# Nanobody design against a bacterial thioesterase domain-containing protein

A tyrosine, lying beside a valine on the face of a β-sheet, marked the site on this bacterial thioesterase domain-containing protein. Threonines and a leucine continued the surface, which was bordered by glutamates and a glycine-rich loop. All structures here, and all gains, losses and ties, were computed rather than measured.

Target sequence: MFARDRFAALAGVEIVEAGKGYCTARLVIEERHLNAANVIQGGAIFTLADLAFAVASNSHGQLALAINANISFLRGESTGTLYAVATEVAEPKRIGAYDVLVTAEGGEIVARFTGVVYRKKTRIDAGDTPPAAS

Starting nanobody: EVQLQESGGGLVQAGGSLRLSCAASGRTLQIYTVGWFRQAPGKEREFVAEIKPGRGSTYYADSVKGRFTISRDNAKNTVYLQMNSLKPEDTAVYYCAALLVHKKEYDYWGQGTQVTVSS

Predicted starting complex, target first:
């Protein structure tokens, strides 16, 4: 359950919409997110993108563990709402790949994030309890 | 800004098939819900189908369910509408439109492609 991500909650990241292989999350920029130059801190942007990536990659009912994540920061923002749109690059298999675009409200690209997961056979959709071996 | 160009329209006999394409430029469709709309002469523009980002959910008007399929190819920055079992009442100009994922209305529209279904 991604509502239990305490660090994302501390940062103020919220899930807007989720489905199989995708997630939109948002972050309303507040003063506490700003760096010394009065623009949003890269760590806050990463946290936003990372939550969207985690939700999208775990959306198939299998536990997916991140093994790589990269972000490029393309534009500074000081106010408003940022949106992270995570989408699946290919059919889900053992190795899943995801793109996350972080945008301002008008769709301007603020950051690009890529992530890779390893999918375990463990299921997470049955109340977070793996099925017993039969 | 995203720019949309439809193609694939034409004349087809009833019962036939066509595939429409909506190619985007300027921005990736990855951050948009994409929809198809149509407008027959003398009628209001009506919703046909939409697809959410990624491997997202699809939605169809009742009049086309089971006959039309919307799909997305993000690598080609293109959305498709496969139209099967076409009927004369499907005759219209078909428009592709894009909705930025957090917005409520489609703000970006193509110029349209004519589909004519003859008996």
């Amino acid at each position: 359950m991604f509502a239990r991500d305490r660090f994302a909650a501390l940062a103020g990241v919220e899930i807007v919409e989720a489905g199989k292989g995708y997630c939109t999350a948002r972050l309303v920029i507040e003063e506490r997110h700003l760096n010394a130059a009065n623009v949003i801190q890269g760590g806050a942007i990463f946290t936003l993108a990372d939550l969207a990536f985690a939700v999208a990659s775990n959306s198939h009912g299998q536990l997916a563990l991140a093994i790589n994540a990269n972000i490029s920061f393309l534009r500074g923002e000081s106010t408003g709402t940022l949106y992270a749109v995570a989408t699946e690059v290919a059919e889900p298999k053992r190795i899943g790949a995801y793109d996350v675009l972080v945008t301002a409200e008008g769709g301007e690209i603020v950051a690009r994030f890529t992530g890779v997961v390893y999918r375990k056979k463990t299921r997470i959709d049955a109340g977070d309890t793996p099925p017993a071996a039969s | 800004e995203v720019q949309l160009q439809e193609s694939g329209g034409g004349l087809v006999q009833a019962g036939g098939s066509l595939r429409l394409s909506c190619a985007a430029s300027g921005r990736t469709l990855q951050i948009y819900t994409v929809g198809w709309f149509r407008q027959a002469p003398g009628k209001e523009r009506e919703f046909v189908a939409e697809i959410k980002p990624g491997r997202g959910s699809t939605y169809y008007a009742d009049s086309v369910k089971g006959r039309f399929t919307i799909s997305r190819d993000n690598a080609k920055n293109t959305v498709y509408l496969q139209m099967n079992s076409l009927k004369p009442e499907d005759t219209a100009v078909y428009y592709c439109a894009a909705l930025l994922v957090h917005k409520k209305e489609y703000d970006y529209w193509g110029q349209g492609t004519q589909v004519t279904v003859s008996s």

In the starting model, the binder's CDR1 laid Ile31 on target Val85, Leu101 and Thr103, while its Gln30 hydrogen-bonded to target Thr87. CDR2 paired Lys52 and Arg55 with target glutamates. In CDR3, Leu100 rested on target Gly106 and Gly107, Val101 on target Val85, and His102 on that tyrosine, target Tyr83. Each step was made on the incumbent, the best design up to that point.

Step 1. Arg27→Gln in CDR1 left predicted affinity about the same. The arginine had hydrogen-bonded to the backbone of target Gly106 and leaned on Gly107, whereas the glutamine bonded to the Gly107 backbone. A neutral side chain can serve a backbone partner, so the charge was probably dispensable here. The starting design remained the incumbent.

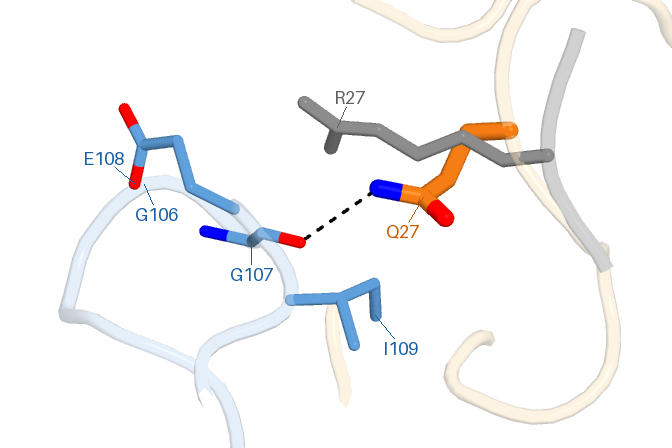
Binder Arg27→Gln, with the old side chain in gray, the new one in orange, and target Gly106, Gly107, Glu108 and Ile109 in blue. In every panel, a dashed line is a polar contact in that particular model; the text goes by what most predictions agree on, which may be fewer bonds.

Step 2. With Arg55→Lys in CDR2, the modelled interaction was essentially unchanged. Arginine had lain against target Glu88 and formed salt bridges with Glu88 and Glu91. Lysine kept only the bridge to Glu88, which suggested that a positive charge near this acidic edge served about as well as arginine's broader contact. The swap was not kept.

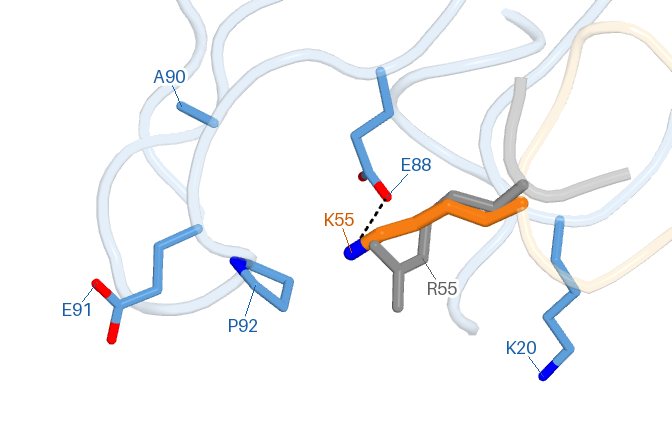
Binder Arg55→Lys beside target Lys20, Glu88 and Glu91.

Step 3. Pro53→Arg in CDR2 was predicted to bind far worse. The proline had only grazed target Tyr22, Val85 and Thr87, and the variant could not be placed reliably on the target. A long, charged side chain may have been hard to fit there, but no contacts were available to confirm this. The incumbent stood.

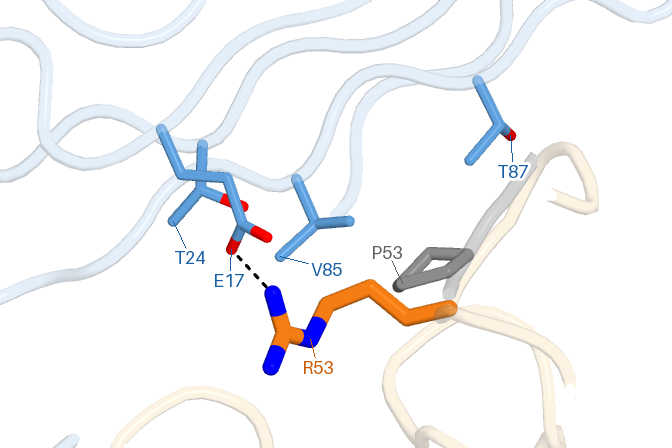
Binder Pro53→Arg with target Glu17, Thr24, Val85 and Thr87.

Step 4. Pro53→Ala decreased predicted affinity. Alanine just brushed target Val85, and the neighbouring binder Lys52 lost its salt bridge to target Glu17. Since proline had made so little contact itself, its ring may have helped by holding CDR2 in shape. Proline was retained.

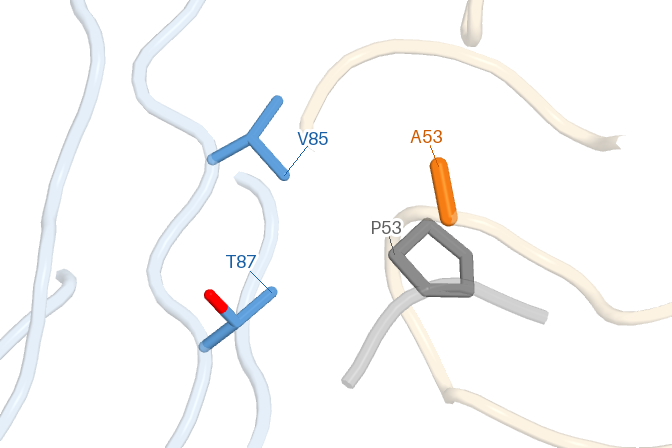
Binder Pro53→Ala with target Val85 and Thr87.

Step 5. After Pro53→Gly, the modelled interaction got weaker. Glycine made no lasting contact, the bridge from binder Lys52 to target Glu17 disappeared, and binder Arg55 stopped packing against target Glu88. Binder Arg27 also moved its hydrogen bond from target Gly106 to Gly107. These scattered changes were consistent with a looser loop, and the swap was dropped.

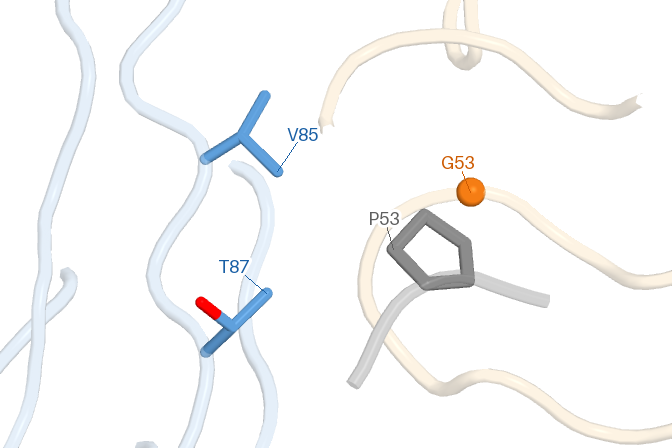
Binder Pro53→Gly with target Val85 and Thr87.

Step 6. His102→Trp in CDR3 increased predicted affinity. Tryptophan preserved histidine's packing against target Tyr83 and Glu105 and its hydrogen bond to the Glu105 backbone, while extending over Val85, Thr103 and Gly107. The indole probably suited this spot because it offers a broad nonpolar face and still carries a hydrogen-bond donor. Elsewhere, binder Gln30 gained a bond to the target Val85 backbone and binder Lys52 settled against target Glu17, although binder Arg55 lost its packing with target Glu88. This variant became the incumbent.

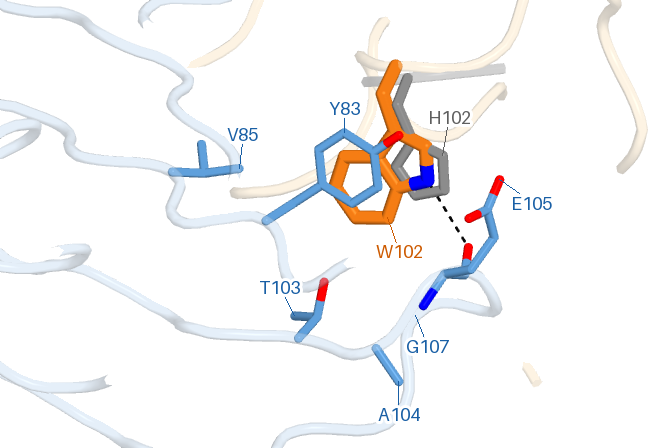
Binder His102→Trp among target Tyr83, Val85, Thr103, Glu105 and Gly107.

Step 7. Gln30→Asn in CDR1 and Trp102→Phe in CDR3 together made the modelled interaction much weaker. In the incumbent, Gln30 had hydrogen-bonded to target Thr87 and the backbones of Val85 and Asp99, and had lain against Thr87 and Leu101. The variant had no dependable binding geometry. Asparagine has a shorter reach and phenylalanine lacks the indole's donor, so either could have been responsible. Neither swap was carried forward.

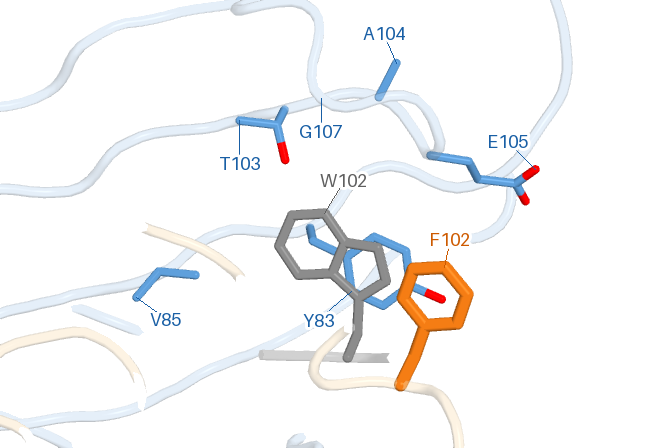
Binder Trp102→Phe among target Tyr83, Val85, Thr103, Glu105 and Gly107.

Step 8. Pro53→Arg, now made alongside Trp102, was predicted to bind worse. This time the arginine could be placed: it touched target Tyr22, as proline did in the incumbent, and added packing with Thr87 and a hydrogen bond to Thr24. Binder Lys52 lost its packing against target Glu17. The new contacts may not have repaid the cost of partly burying a charge or giving up proline's rigidity. The incumbent was unchanged.

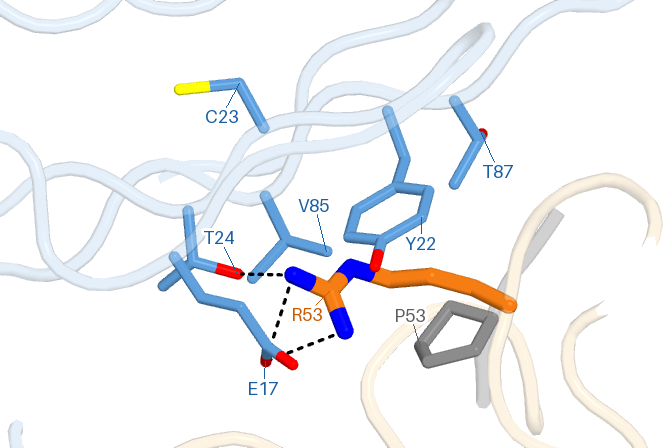
Binder Pro53→Arg with target Glu17, Tyr22, Thr24, Val85 and Thr87.

Step 9. With Ser57→Arg in CDR2, the modelled interaction got stronger. Serine had made no consistent contact, whereas arginine formed a salt bridge with target Glu17 and lay against Tyr22. Its length and flat, charged tip seemed well matched to an acid beside an aromatic ring. That apparently outweighed the packing lost between binder Gln30 and target Thr87, and between binder Lys52 and target Glu17. Arg57 joined Trp102 in the incumbent.

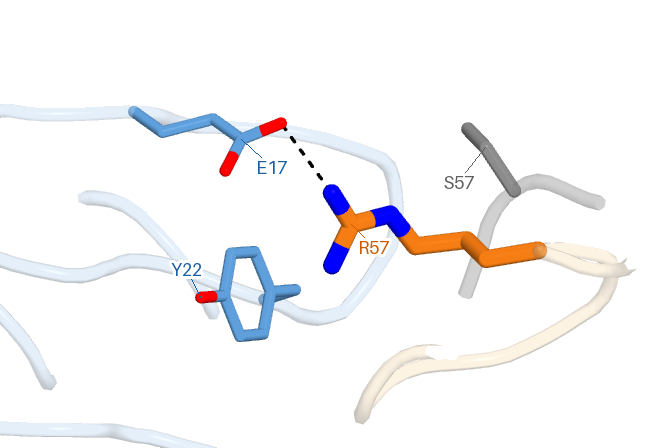
Binder Ser57→Arg beside target Glu17 and Tyr22.

Step 10. Pro53→Leu and Arg55→Lys, both in CDR2, increased predicted affinity. Leucine kept proline's contact with target Tyr22 and also reached Thr87. Lysine no longer packed against target Glu91 as arginine had, but held the salt bridge, rested on target Lys20 and made a backbone-to-backbone hydrogen bond with it. Binder Val101 and Trp102 picked up packing with target Val85 and Thr103 respectively, while binder Gln30 left target Leu101. Arg55→Lys alone had been neutral in step 2, hinting that leucine's uncharged bulk helped, but the different background left the credit uncertain. Both swaps entered the incumbent.

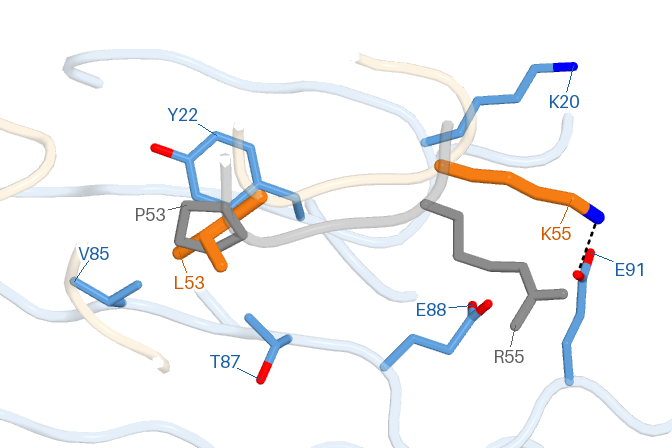
Binder Pro53→Leu and Arg55→Lys with target Lys20, Tyr22, Thr87, Glu88 and Glu91.

Step 11. Gln30→Leu in CDR1 sharply decreased predicted affinity. Glutamine had been hydrogen-bonded to target Thr87, and no trustworthy arrangement of the complex emerged with leucine. Because leucine is similar in size but its side chain cannot hydrogen-bond, the amide was the likely missing feature. Gln30 stayed.

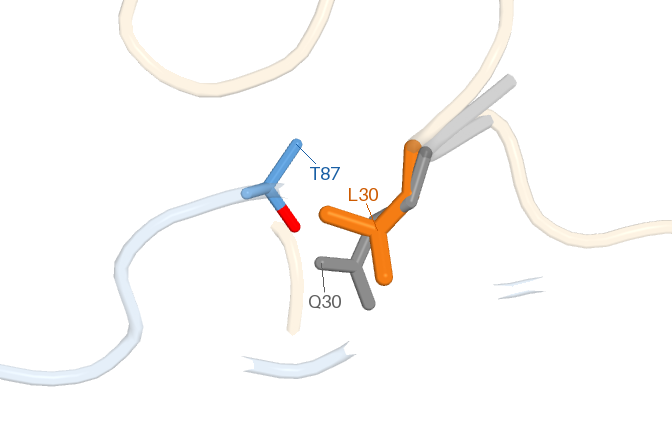
Binder Gln30→Leu near target Thr87, with the variant overlaid on the earlier design's pose.

Step 12. Lys52→His in CDR2 was predicted to bind much worse. By now the lysine only skimmed target Glu17. Histidine settled against target Tyr22, and binder Lys55 gained contact with that ring and a salt bridge to target Glu17. Meanwhile, binder Leu53 came away from target Tyr22 and Thr87, and binder Ile31 from target Thr103. The rearrangement appeared to displace more useful packing than it supplied, and the swap was discarded.

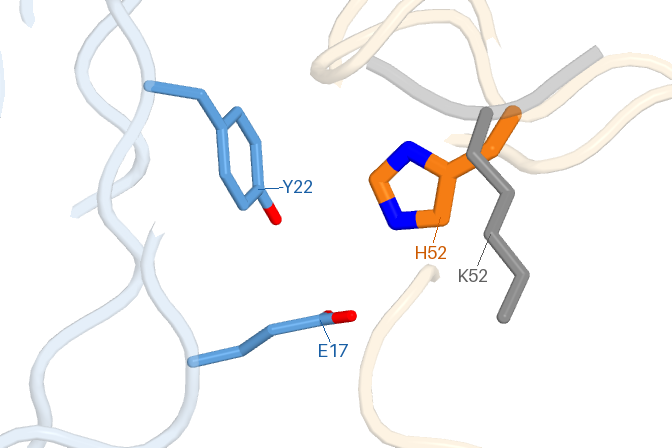
Binder Lys52→His beside target Glu17 and Tyr22.

Step 13. Lys52→Pro made the modelled interaction far weaker. Proline formed no persistent contact, and the only other change was that binder Gln30 again touched target Leu101. The contacts did not explain so large a loss. Both replacements at position 52 removed a positive charge near target Glu17 and could have altered the shape of CDR2, but either reason was conjecture. Lys52 was retained.

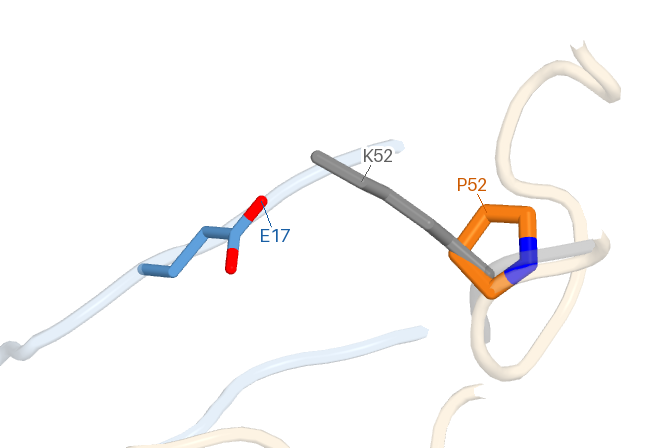
Binder Lys52→Pro near target Glu17.

Step 14. With Trp102→Thr and Lys103→Asn in CDR3, predicted affinity decreased steeply. Tryptophan had covered the patch from target Tyr83 to the Glu105 loop, whereas binder Lys103 had scarcely reached target Glu105. The variant's position on the target was unresolved. Loss of the large ring was a plausible cause, although the swaps were not tested separately. Neither was kept.

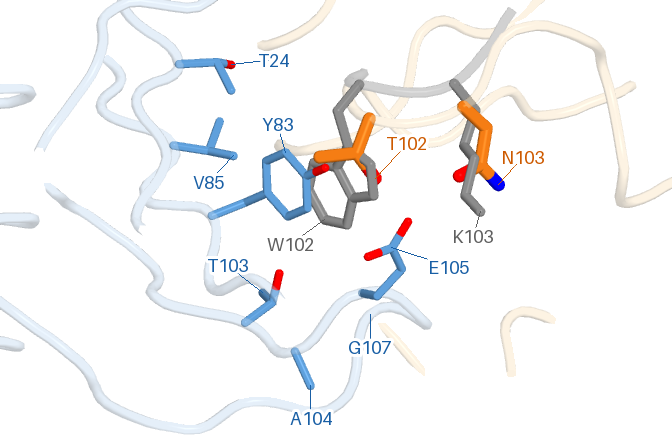
Binder Trp102→Thr and Lys103→Asn, overlaid on the earlier design's pose, with target Tyr83, Val85, Thr103 and Glu105.

Step 15. The pair Leu53→Gly in CDR2 and Trp102→His in CDR3 was predicted to bind far worse. Glycine gave up target Thr87 and only grazed Tyr22, which also lost its contact with binder Arg57. Histidine held target Tyr83 and Glu105, including the backbone hydrogen bond, but uncovered Val85, Thr103 and Gly107. Binder Gln30 regained packing with target Thr87 and bonds to the Val85 and Asp99 backbones, evidently without compensating. Steps 5 and 6 suggested that both swaps could have contributed, and the incumbent stood.

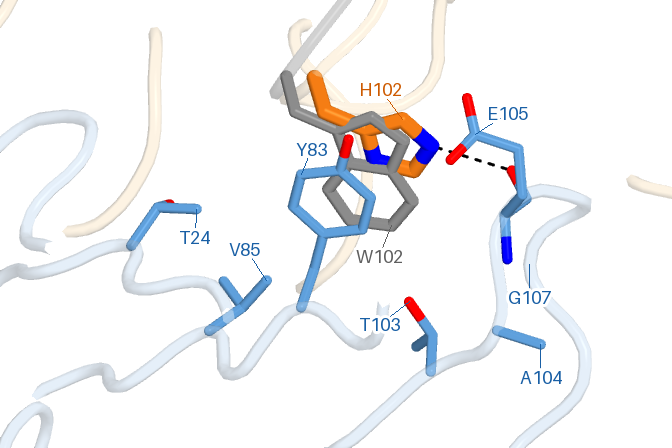
Binder Trp102→His among target Tyr83, Val85, Thr103, Glu105 and Gly107.

The best design overall was the incumbent from step 10, carrying Pro53→Leu, Arg55→Lys, Ser57→Arg and His102→Trp. It was predicted to bind far better than the starting nanobody, and its interface was modelled with confidence.

Final nanobody: EVQLQESGGGLVQAGGSLRLSCAASGRTLQIYTVGWFRQAPGKEREFVAEIKLGKGRTYYADSVKGRFTISRDNAKNTVYLQMNSLKPEDTAVYYCAALLVWKKEYDYWGQGTQVTVSS

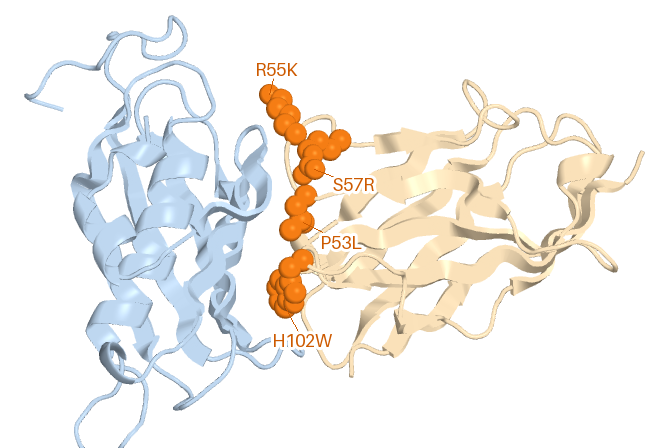
The whole final complex, with the target in pale blue, the binder in pale orange and the side chains that differ from the start as orange spheres.

The predictions favored a binder that covered the target's sheet with nonpolar side chains and met its acidic border with positive charges. In CDR3, that meant tryptophan at 102, spanning target Tyr83, Val85 and Thr103 while bonding to the Glu105 backbone. In CDR2, it meant arginine at 57 against target Glu17 and Tyr22, lysine retained at 52, and leucine at 53 paired with lysine at 55. In CDR1, glutamine at 30 supplied a polar partner for target Thr87, while position 27 accepted arginine or glutamine. Binder Ile31, Leu100 and Val101 provided further packing but were never varied.

The predictions disfavored arginine or very small residues at 53, histidine or proline at 52, and leucine at 30. Every variant that shrank Trp102 also fared poorly, though each carried a second swap. New contacts alone were an unreliable guide, so the models favored adding them only where the packing on the sheet largely survived.